# Mutations in a minibinder for a Spirochaetales spore coat protein

The target is a spore coat protein from a Spirochaetales bacterium, possibly a single domain of it. Its site combines helical segments with loops and presents both charged and hydrophobic side chains. The binder has 63 residues and faces this site mainly with three strands and a loop.

Target sequence: MIAVFLQARIDSSRLPGKALLPIRGKPMVQVVMERLRMISADRYVLVTDGEGKRQFSPLATGIGFEVFEGSKEDVLGRFCRAIEAYKPKTVIRATGDNPLVSWELANRILADHLKLRADYSALQGMPLGLGVEVVQASALLQAEKETLDPYDHEHVTPYLYRNPHKFYLHRPLVDLEYRSRSRVTVDTEEDYRRVEWIYRQLGAMEMPGLDDLMPLLRGIEEP

Starting binder: MIIEIFIFKYKYYYYGEYHNYYFLVIAIRDDDGNYINSKQIEAFEDNFDEELEKAIDFIKEYL

Folding the sequences together gives this model.
């Protein structure tokens, strides 16, 4: 059983209410969920806190996302409680600040992960904000038991990729045609304006794919 | 002990031509299938033999 776990919160100190900011008239978290629904998985779960459950549930259920409420501060713990509730073997971790997340790259790395029976898999070298992480549920449960570092509990996966002798890691570079140093994650108002501008350039294209995006993303690379 | 060897072949288009690159993954597991160690090596058409030798050297550590 494969589950997409979307991590999102309503609170954001750098950009208040960022998850609800409109992108072509839709809340950003809705845009993320719609793109993630294109990933080949069995279940789609919004993994959030109590405020997030109240605010996001109408949007989430309308898109076929289930909603799981857990700890506000202990995100690794929240993921592990969701693993206990849904019992996936494989978790695809995504974050709500990536409105250009690529289901195509996600499906690509998921296929590798399953074939290899890896513990952690992620593509590297594509624009920041396009990727997801694929992890074994048992590896996250092990990480929760073993790490006391608050950083690992906040960021979920660092214990895995920082311990390559404990965990089977698969971190290939993406195909050359998709390599770029551009950044399209949303943390600040400037980030939001950049992503909002990108979506405006796509016109009425409802679900832009990687080949539609890459010309625009290469055009915004930092020097 | 179980030694798994995967060679992924990727194609990409660059300057009007298709190119291949390879991603070699070697995983070492115990007889019960538990993970022991792994090595991942990127290779291109023009250095594949050289990179394959690194994979072989890694495998020999477990023979």
């Amino acid at each position: 059983m494969i589950a997409v776990f979307l991590q999102a919160r309503i609170d954001s100190s750098r950009l208040p209410g960022k998850a609800l900011l409109p992108i072509r008239g839709k809340p950003m978290v809705q845009v993320v969920m719609e793109r993630l629904r294109m990933i080949s998985a069995d279940r789609y779960v919004l993994v959030t806190d109590g405020e997030g459950k109240r605010q996001f549930s109408p949007l989430a259920t309308g898109i076929g996302f289930e909603v799981f409420e857990g700890s506000k501060e202990d995100v690794l713990g929240r993921f592990c409680r969701a693993i206990e509730a849904y019992k996936p073997k494989t978790v695809i971790r995504a974050t709500g600040d990536n409105p250009l997340v690529s289901w195509e790259l996600a499906n690509r790395i998921l296929a590798d992960h399953l074939k290899l029976r890896a513990d952690y898999s992620a593509l590297q070298g594509m624009p920041l904000g396009l990727g997801v992480e694929v992890v074994q549920a048992s590896a996250l449960l092990q990480a929760e038991k073993e790490t006391l570092d608050p950083y690992d509990h906040e960021h979920v996966t660092p214990y895995l990729y920082r311990n390559p002798h404990k965990f089977y890691l698969h971190r290939p570079l993406v195909d050359l045609e998709y390599r770029s140093r551009s950044r399209v994650t949303v943390d600040t108002e400037e980030d939001y304006r950049r992503v909002e501008w990108i979506y405006r350039q796509l016109g009425a294209m409802e679900m832009p794919g990687l080949d539609d995006l890459m010309p625009l993303l290469r055009g915004i690379e930092e020097p | 002990m179980i030694i798994e060897i995967f060679i992924f072949k990727y194609k990409y288009y660059y300057y009007g031509e298709y190119h291949n690159y390879y991603f070699l993954v070697i995983a070492i597991r115990d007889d019960d299938g538990n993970y022991i160690n792994s090595k991942q090596i990127e290779a291109f058409e023009d250095n594949f033999d050289e990179e394959l030798e690194k994979a072989i050297d890694f495998i020999k550590e477990y023979l």

All structures and effects on binding are computational judgments about a predicted interface, and none is measured. Each step starts from the best design so far and is compared with it. Mutated positions always belong to the binder.

## Step 1: glutamate 4 to methionine

For glutamate 4 to methionine, predicted binding is lower. On the first strand, Glu4 forms a salt bridge with target Arg117, which neutral methionine cannot do. The variant has no reliable placement, so this explanation is an inference. Glu4 stays.

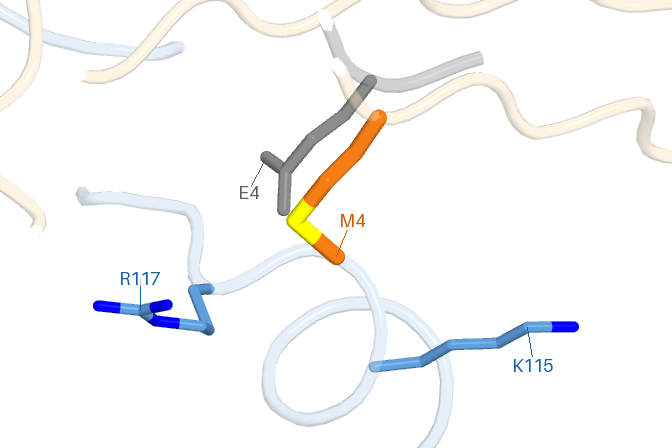
Glutamate 4 to methionine near target Lys115 and Arg117, with the old side chain gray, the new one orange and target residues blue. The close-ups each come from a single predicted structure, whose polar contacts are dashed; some don't hold up in repeat predictions, and the text doesn't count them.

## Step 2: phenylalanine 23 to leucine

The model indicates that phenylalanine 23 to leucine strengthens the interface. Phe23, on the second strand, rests against target His170 and Pro172, whereas the smaller leucine only grazes them. Reduced contact does not itself explain the gain, although the ring may have been crowded. Leu23 is carried forward.

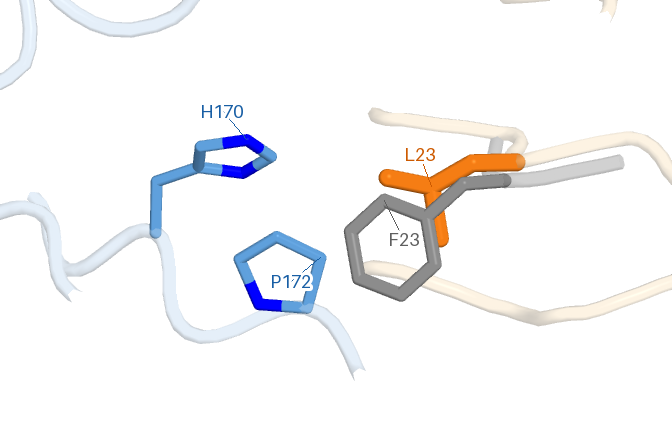
Phenylalanine 23 to leucine beside target His170 and Pro172.

## Step 3: tyrosine 10 to arginine

Tyrosine 10 to arginine is predicted to render the binder stickier. First-strand Tyr10 lies against target Arg108 and hydrogen-bonds to Asp112. Arginine makes a salt bridge with Asp112, which apparently outweighs the like charge of nearby Arg108. Binder Tyr13 and Gln40 also gain contact with target Glu177 and Pro172, respectively. Arg10 is kept.

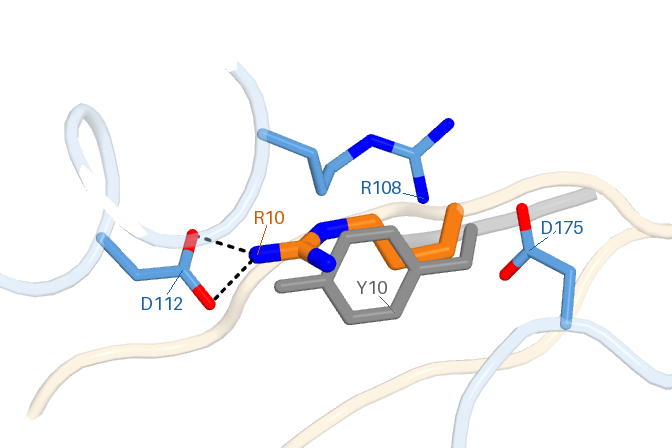
Tyrosine 10 to arginine near target Arg108, Asp112 and Asp175.

## Step 4: arginine 10 to tyrosine, lysine 11 to arginine, serine 38 to phenylalanine

Together, these mutations lower predicted affinity sharply, leaving the binder's placement uncertain. Tyr10 cannot keep the salt bridge to target Asp112, while position 11 retains its charge. On the third strand, a bulky ring replaces the small Ser38 against target Tyr168 and could crowd it. The individual effects are not separable here, and the set is discarded.

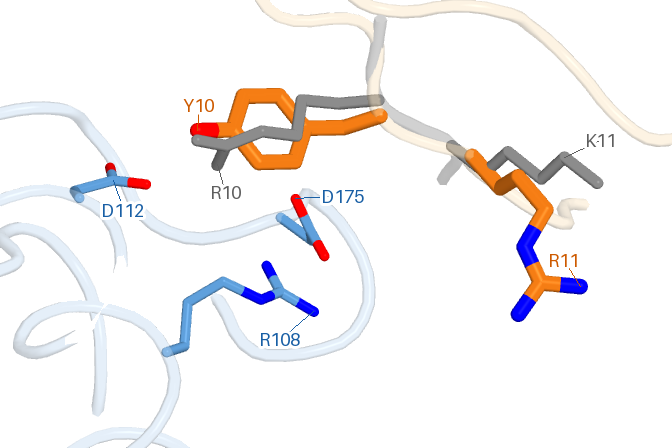
Arginine 10 to tyrosine and lysine 11 to arginine, overlaid on the earlier pose, near target Arg108, Asp112 and Asp175.

## Step 5: phenylalanine 8 to serine, valine 25 to tyrosine, glutamate 42 to valine

When these mutations are applied, binding should weaken greatly, and no dependable complex emerges. Binder Phe8 and Val25 both cover target Leu116; serine removes hydrophobic surface there, and tyrosine may be too large. Valine also forfeits the salt bridge from third-strand Glu42 to target Arg179. Any of these could contribute, and none is kept.

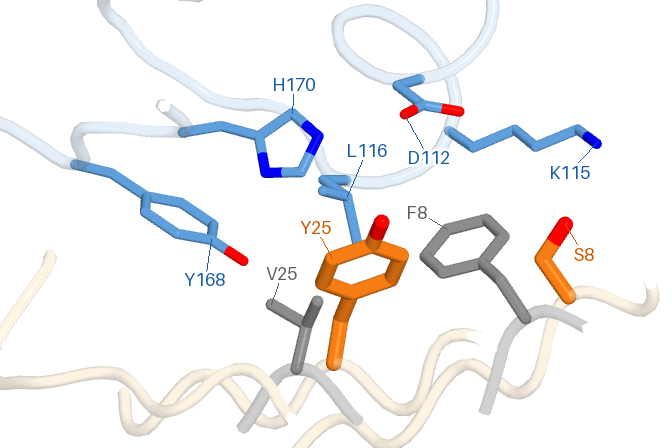
Valine 25 to tyrosine and phenylalanine 8 to serine near target Lys115, Leu116 and Tyr168.

## Step 6: phenylalanine 8 to valine, lysine 11 to arginine, tyrosine 35 to methionine

Against the best design so far, this combination is predicted to be much weaker, with no trustworthy placement. It removes the Phe8 ring from target Leu116. It also removes loop residue Tyr35, which lies along target Lys166, Phe167 and Tyr168 and hydrogen-bonds to the Pro164 backbone. Lost aromatic packing is a plausible cause, and the set is dropped.

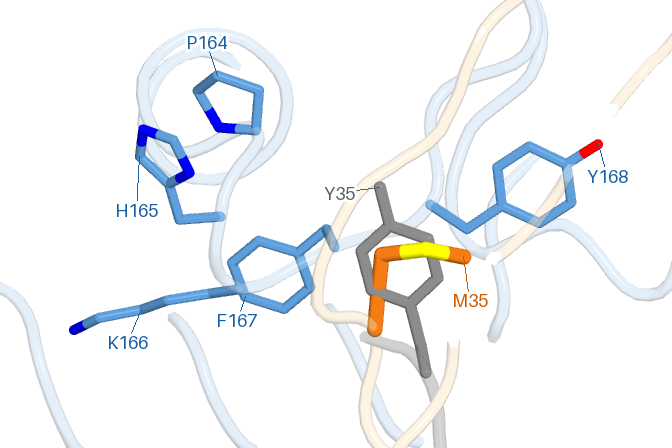
Tyrosine 35 to methionine beside target Pro164 through Tyr168.

## Step 7: lysine 11 to tyrosine, leucine 23 to methionine, arginine 29 to threonine

For this combination, predicted binding is far lower and the arrangement is unresolved. Binder Lys11 and Leu23 had only marginal contacts. Second-strand Arg29, however, hydrogen-bonds to the backbone of target Leu116 and Arg117 and leans on Tyr168. Threonine is probably too short to do likewise, though its effect is not isolated. Nothing is carried forward.

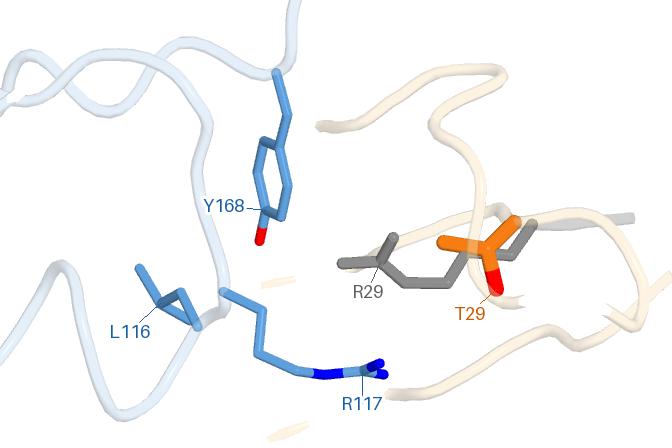
Arginine 29 to threonine, overlaid on the earlier pose, near target Leu116, Arg117 and Tyr168.

## Step 8: glutamine 40 to asparagine

The model suggests that glutamine 40 to asparagine weakens the interface. The shorter third-strand amide keeps the hydrogen bond to target His170 but loses contact with Pro172. Binder Leu23 now meets Pro172, and Phe8 replaces Phe6 against target Lys115. Side-chain reach appears to matter, and Gln40 stays.

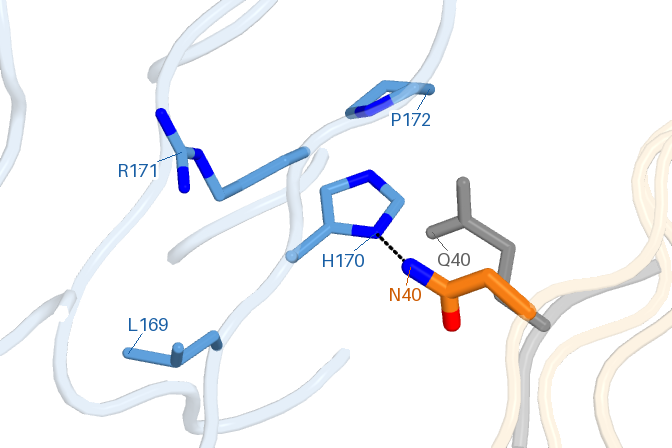
Glutamine 40 to asparagine beside target His170 and Pro172.

## Step 9: tyrosine 35 to phenylalanine, glutamine 40 to glutamate, glutamate 42 to tyrosine

These mutations render the binder stickier in the prediction. Phe35 gives up the hydrogen bond to target Pro164 but preserves the ring's contacts with Lys166, Phe167 and Tyr168. Glu40 still hydrogen-bonds to target His170 and now rests against it instead of Pro172. Tyr42 trades the salt bridge with target Arg179 for a hydrogen bond to the Leu173 backbone. All three are kept, with no single one credited.

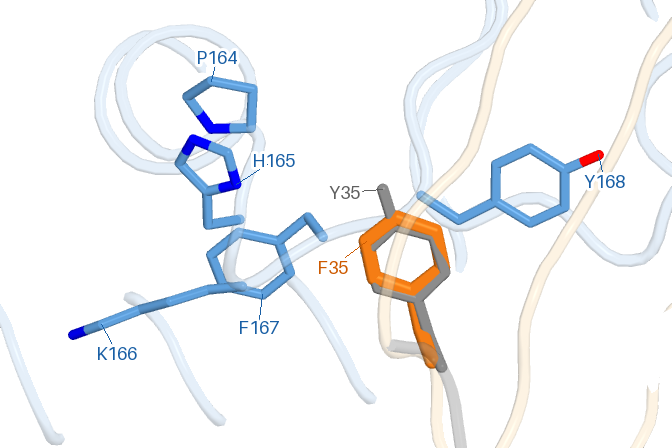
Tyrosine 35 to phenylalanine beside target Lys166, Phe167 and Tyr168.

## Step 10: arginine 10 to tyrosine

Arginine 10 to tyrosine lowers computed affinity. The salt bridge to target Asp112 gives way to glancing contact with Asp112 and Asp175. Binder Tyr13, Tyr14 and Tyr21 also lose interactions with target Glu177, Leu176 and Asp175, respectively, suggesting that the charge pair helps seat this part of the sheet. Arg10 stays.

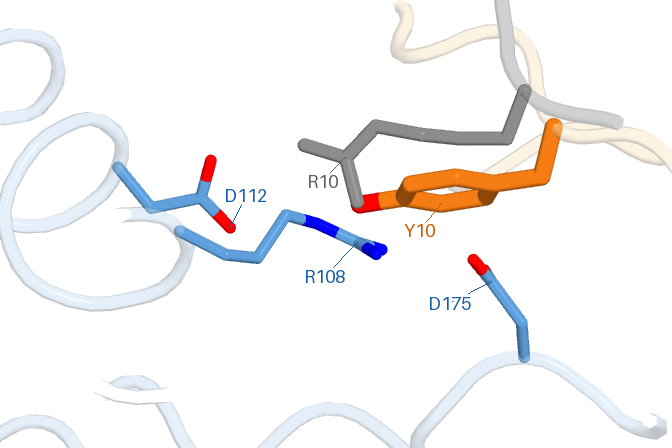
Arginine 10 to tyrosine near target Arg108, Asp112 and Asp175.

## Step 11: phenylalanine 35 to glutamate

When phenylalanine 35 to glutamate is applied, binding should weaken drastically. The ring had covered target Lys166, Phe167 and Tyr168, and the variant cannot be placed with confidence. A carboxylate probably suits this largely aromatic patch poorly, despite the lysine. Phe35 is retained.

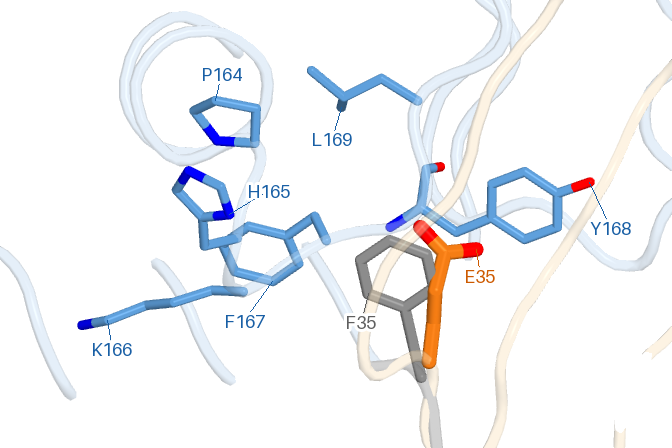
Phenylalanine 35 to glutamate, overlaid on the earlier pose, beside target Pro164 through Leu169.

## Step 12: phenylalanine 35 to valine

Phenylalanine 35 to valine is predicted to be far weaker than the best design so far. Valine reaches target Tyr168 but not Lys166 or Phe167, and binder Arg29 shifts its packing from target Tyr168 to Arg117. Hydrophobicity alone thus seems insufficient without the breadth of a ring. Phe35 remains.

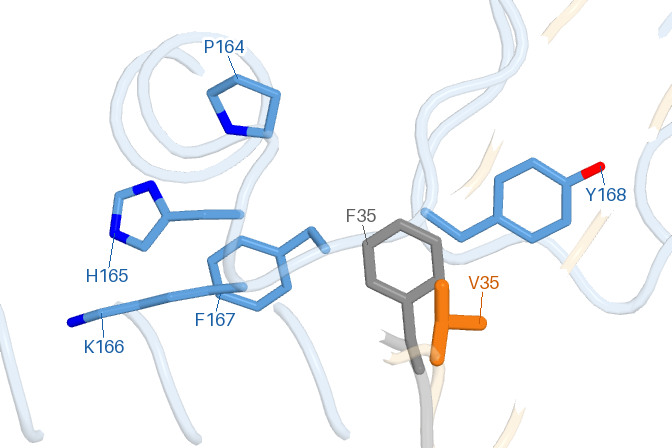
Phenylalanine 35 to valine beside target Lys166, Phe167 and Tyr168.

## Step 13: lysine 11 to arginine

For lysine 11 to arginine, predicted binding is about steady. Either side chain only brushes target Asp175 and Glu177 from the first strand. This suggests that the other mutations drove the losses in steps 4 and 6. Lys11 stays.

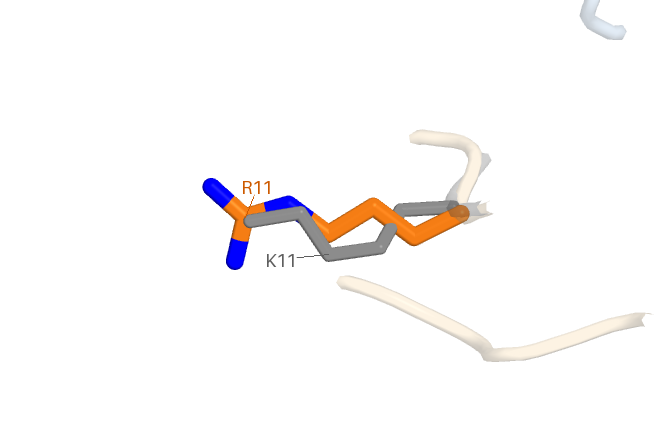
Lysine 11 to arginine, with no target residue close enough to be drawn.

## Step 14: tyrosine 12 to lysine

According to the model, tyrosine 12 to lysine weakens the interface. The first-strand ring sits against target Leu176, whereas lysine only skims Leu176 and Glu177. With no salt bridge formed, the lost hydrophobic contact appears to go uncompensated. Tyr12 is retained.

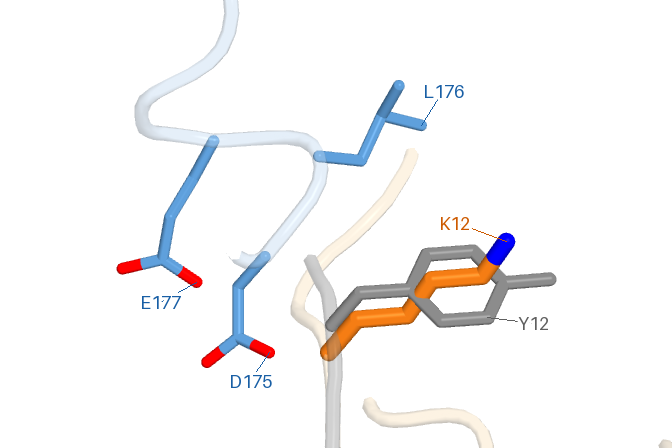
Tyrosine 12 to lysine near target Asp175, Leu176 and Glu177.

## Step 15: arginine 29 to glutamine

Arginine 29 to glutamine is expected to render the binder less sticky. Glutamine makes no persistent target contact, losing the hydrogen bonds to the Leu116 and Arg117 backbone and the packing against Tyr168. Those interactions seem worth the like charge of Arg117, and a new contact between binder Phe35 and target His165 does not make up for them. Arg29 stays.

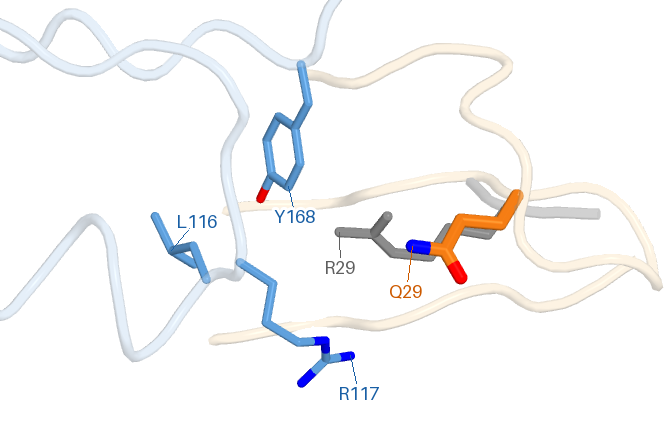
Arginine 29 to glutamine near target Leu116, Arg117 and Tyr168.

## Step 16: alanine 27 to isoleucine

Alanine 27 to isoleucine raises predicted affinity. Second-strand Ala27 touches only target Tyr168, while isoleucine spans Leu116 and Tyr168, probably filling a hydrophobic gap. Binder Glu40 gains a hydrogen bond to that tyrosine as Arg29 loses contact with it. Ile27 is carried forward.

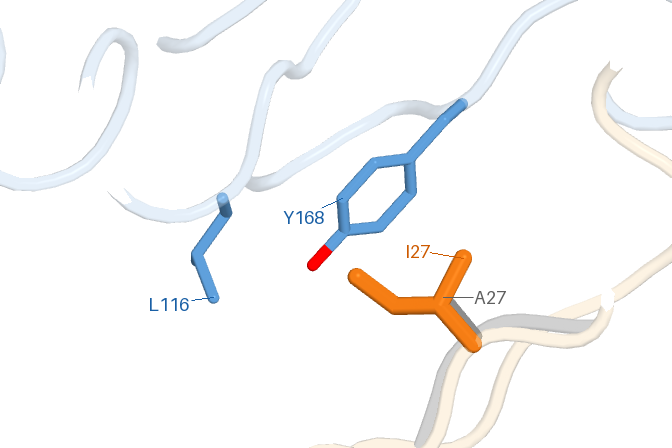
Alanine 27 to isoleucine beside target Leu116 and Tyr168.

## Step 17: lysine 9 to glutamate, glutamate 40 to asparagine, tyrosine 42 to glutamate

When these mutations are applied, binding should weaken markedly. Position 9 has no lasting target contact in either form. Asn40 loses the hydrogen bonds to target Tyr168 and His170, while Glu42 exchanges the Leu173 backbone bond for a salt bridge with target Arg179. Binder Phe44 replaces Tyr14 against target Leu176. Shortening position 40 is a plausible cause, as in step 8, but is not isolated. The set is discarded.

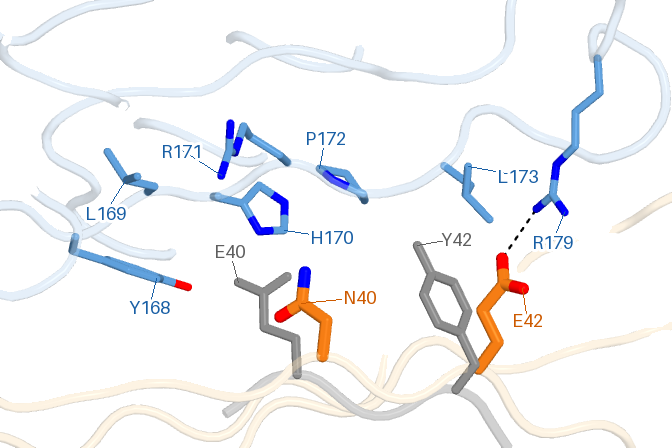
Glutamate 40 to asparagine and tyrosine 42 to glutamate near target Tyr168, His170, Leu173 and Arg179.

## Step 18: tyrosine 42 to glutamate

Tyrosine 42 to glutamate is predicted to be roughly equivalent to the best design so far. A salt bridge with target Arg179 replaces the hydrogen bond to the Leu173 backbone, apparently an even trade. The loss in step 17 therefore more likely involves position 40 or 9. Tyr42 stays.

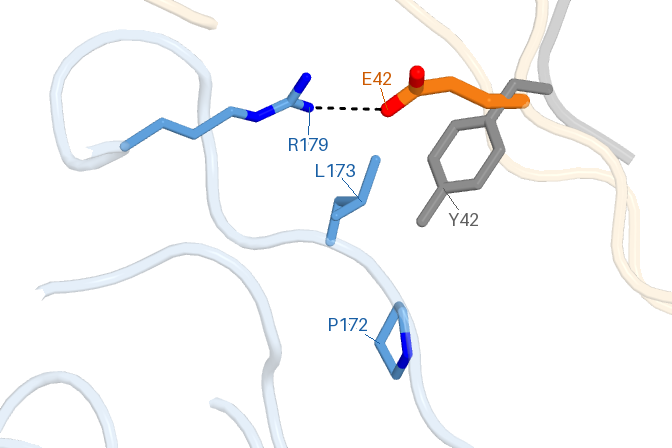
Tyrosine 42 to glutamate near target Pro172, Leu173 and Arg179.

## The final design and the target's preferences

The best design overall comes from step 16 and differs from the start at Arg10, Leu23, Ile27, Phe35, Glu40 and Tyr42. It is predicted to bind far better, with a confidently modelled interface.

Final binder: MIIEIFIFKRKYYYYGEYHNYYLLVIIIRDDDGNFINSKEIYAFEDNFDEELEKAIDFIKEYL

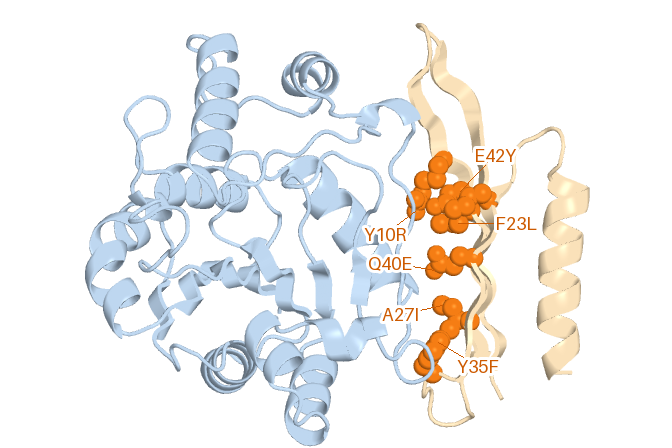
The final complex, with the target pale blue, the binder pale orange and side chains that differ from the start as orange spheres.

The predictions favor hydrophobic cover for target Leu116 and Tyr168, with isoleucine at binder position 27 and an aromatic ring at 35 that also reaches Phe167. Binder Phe6, Phe8 and Val25 add to the cover of Leu116, though none was tested alone. Tyr12 suits target Leu176, and leucine is preferred to phenylalanine at 23.

Among polar contacts, they favor binder Glu4 opposite target Arg117, Arg10 opposite Asp112, Arg29 reaching the backbone of Leu116 and Arg117, and glutamate or glutamine at 40 beside His170. Position 11 accepts lysine or arginine, and 42 accepts tyrosine or glutamate. They disfavor removing the charge at 4 or 10, shortening 29 or 40, putting lysine at 12, and replacing the ring at 35 with a small or acidic side chain.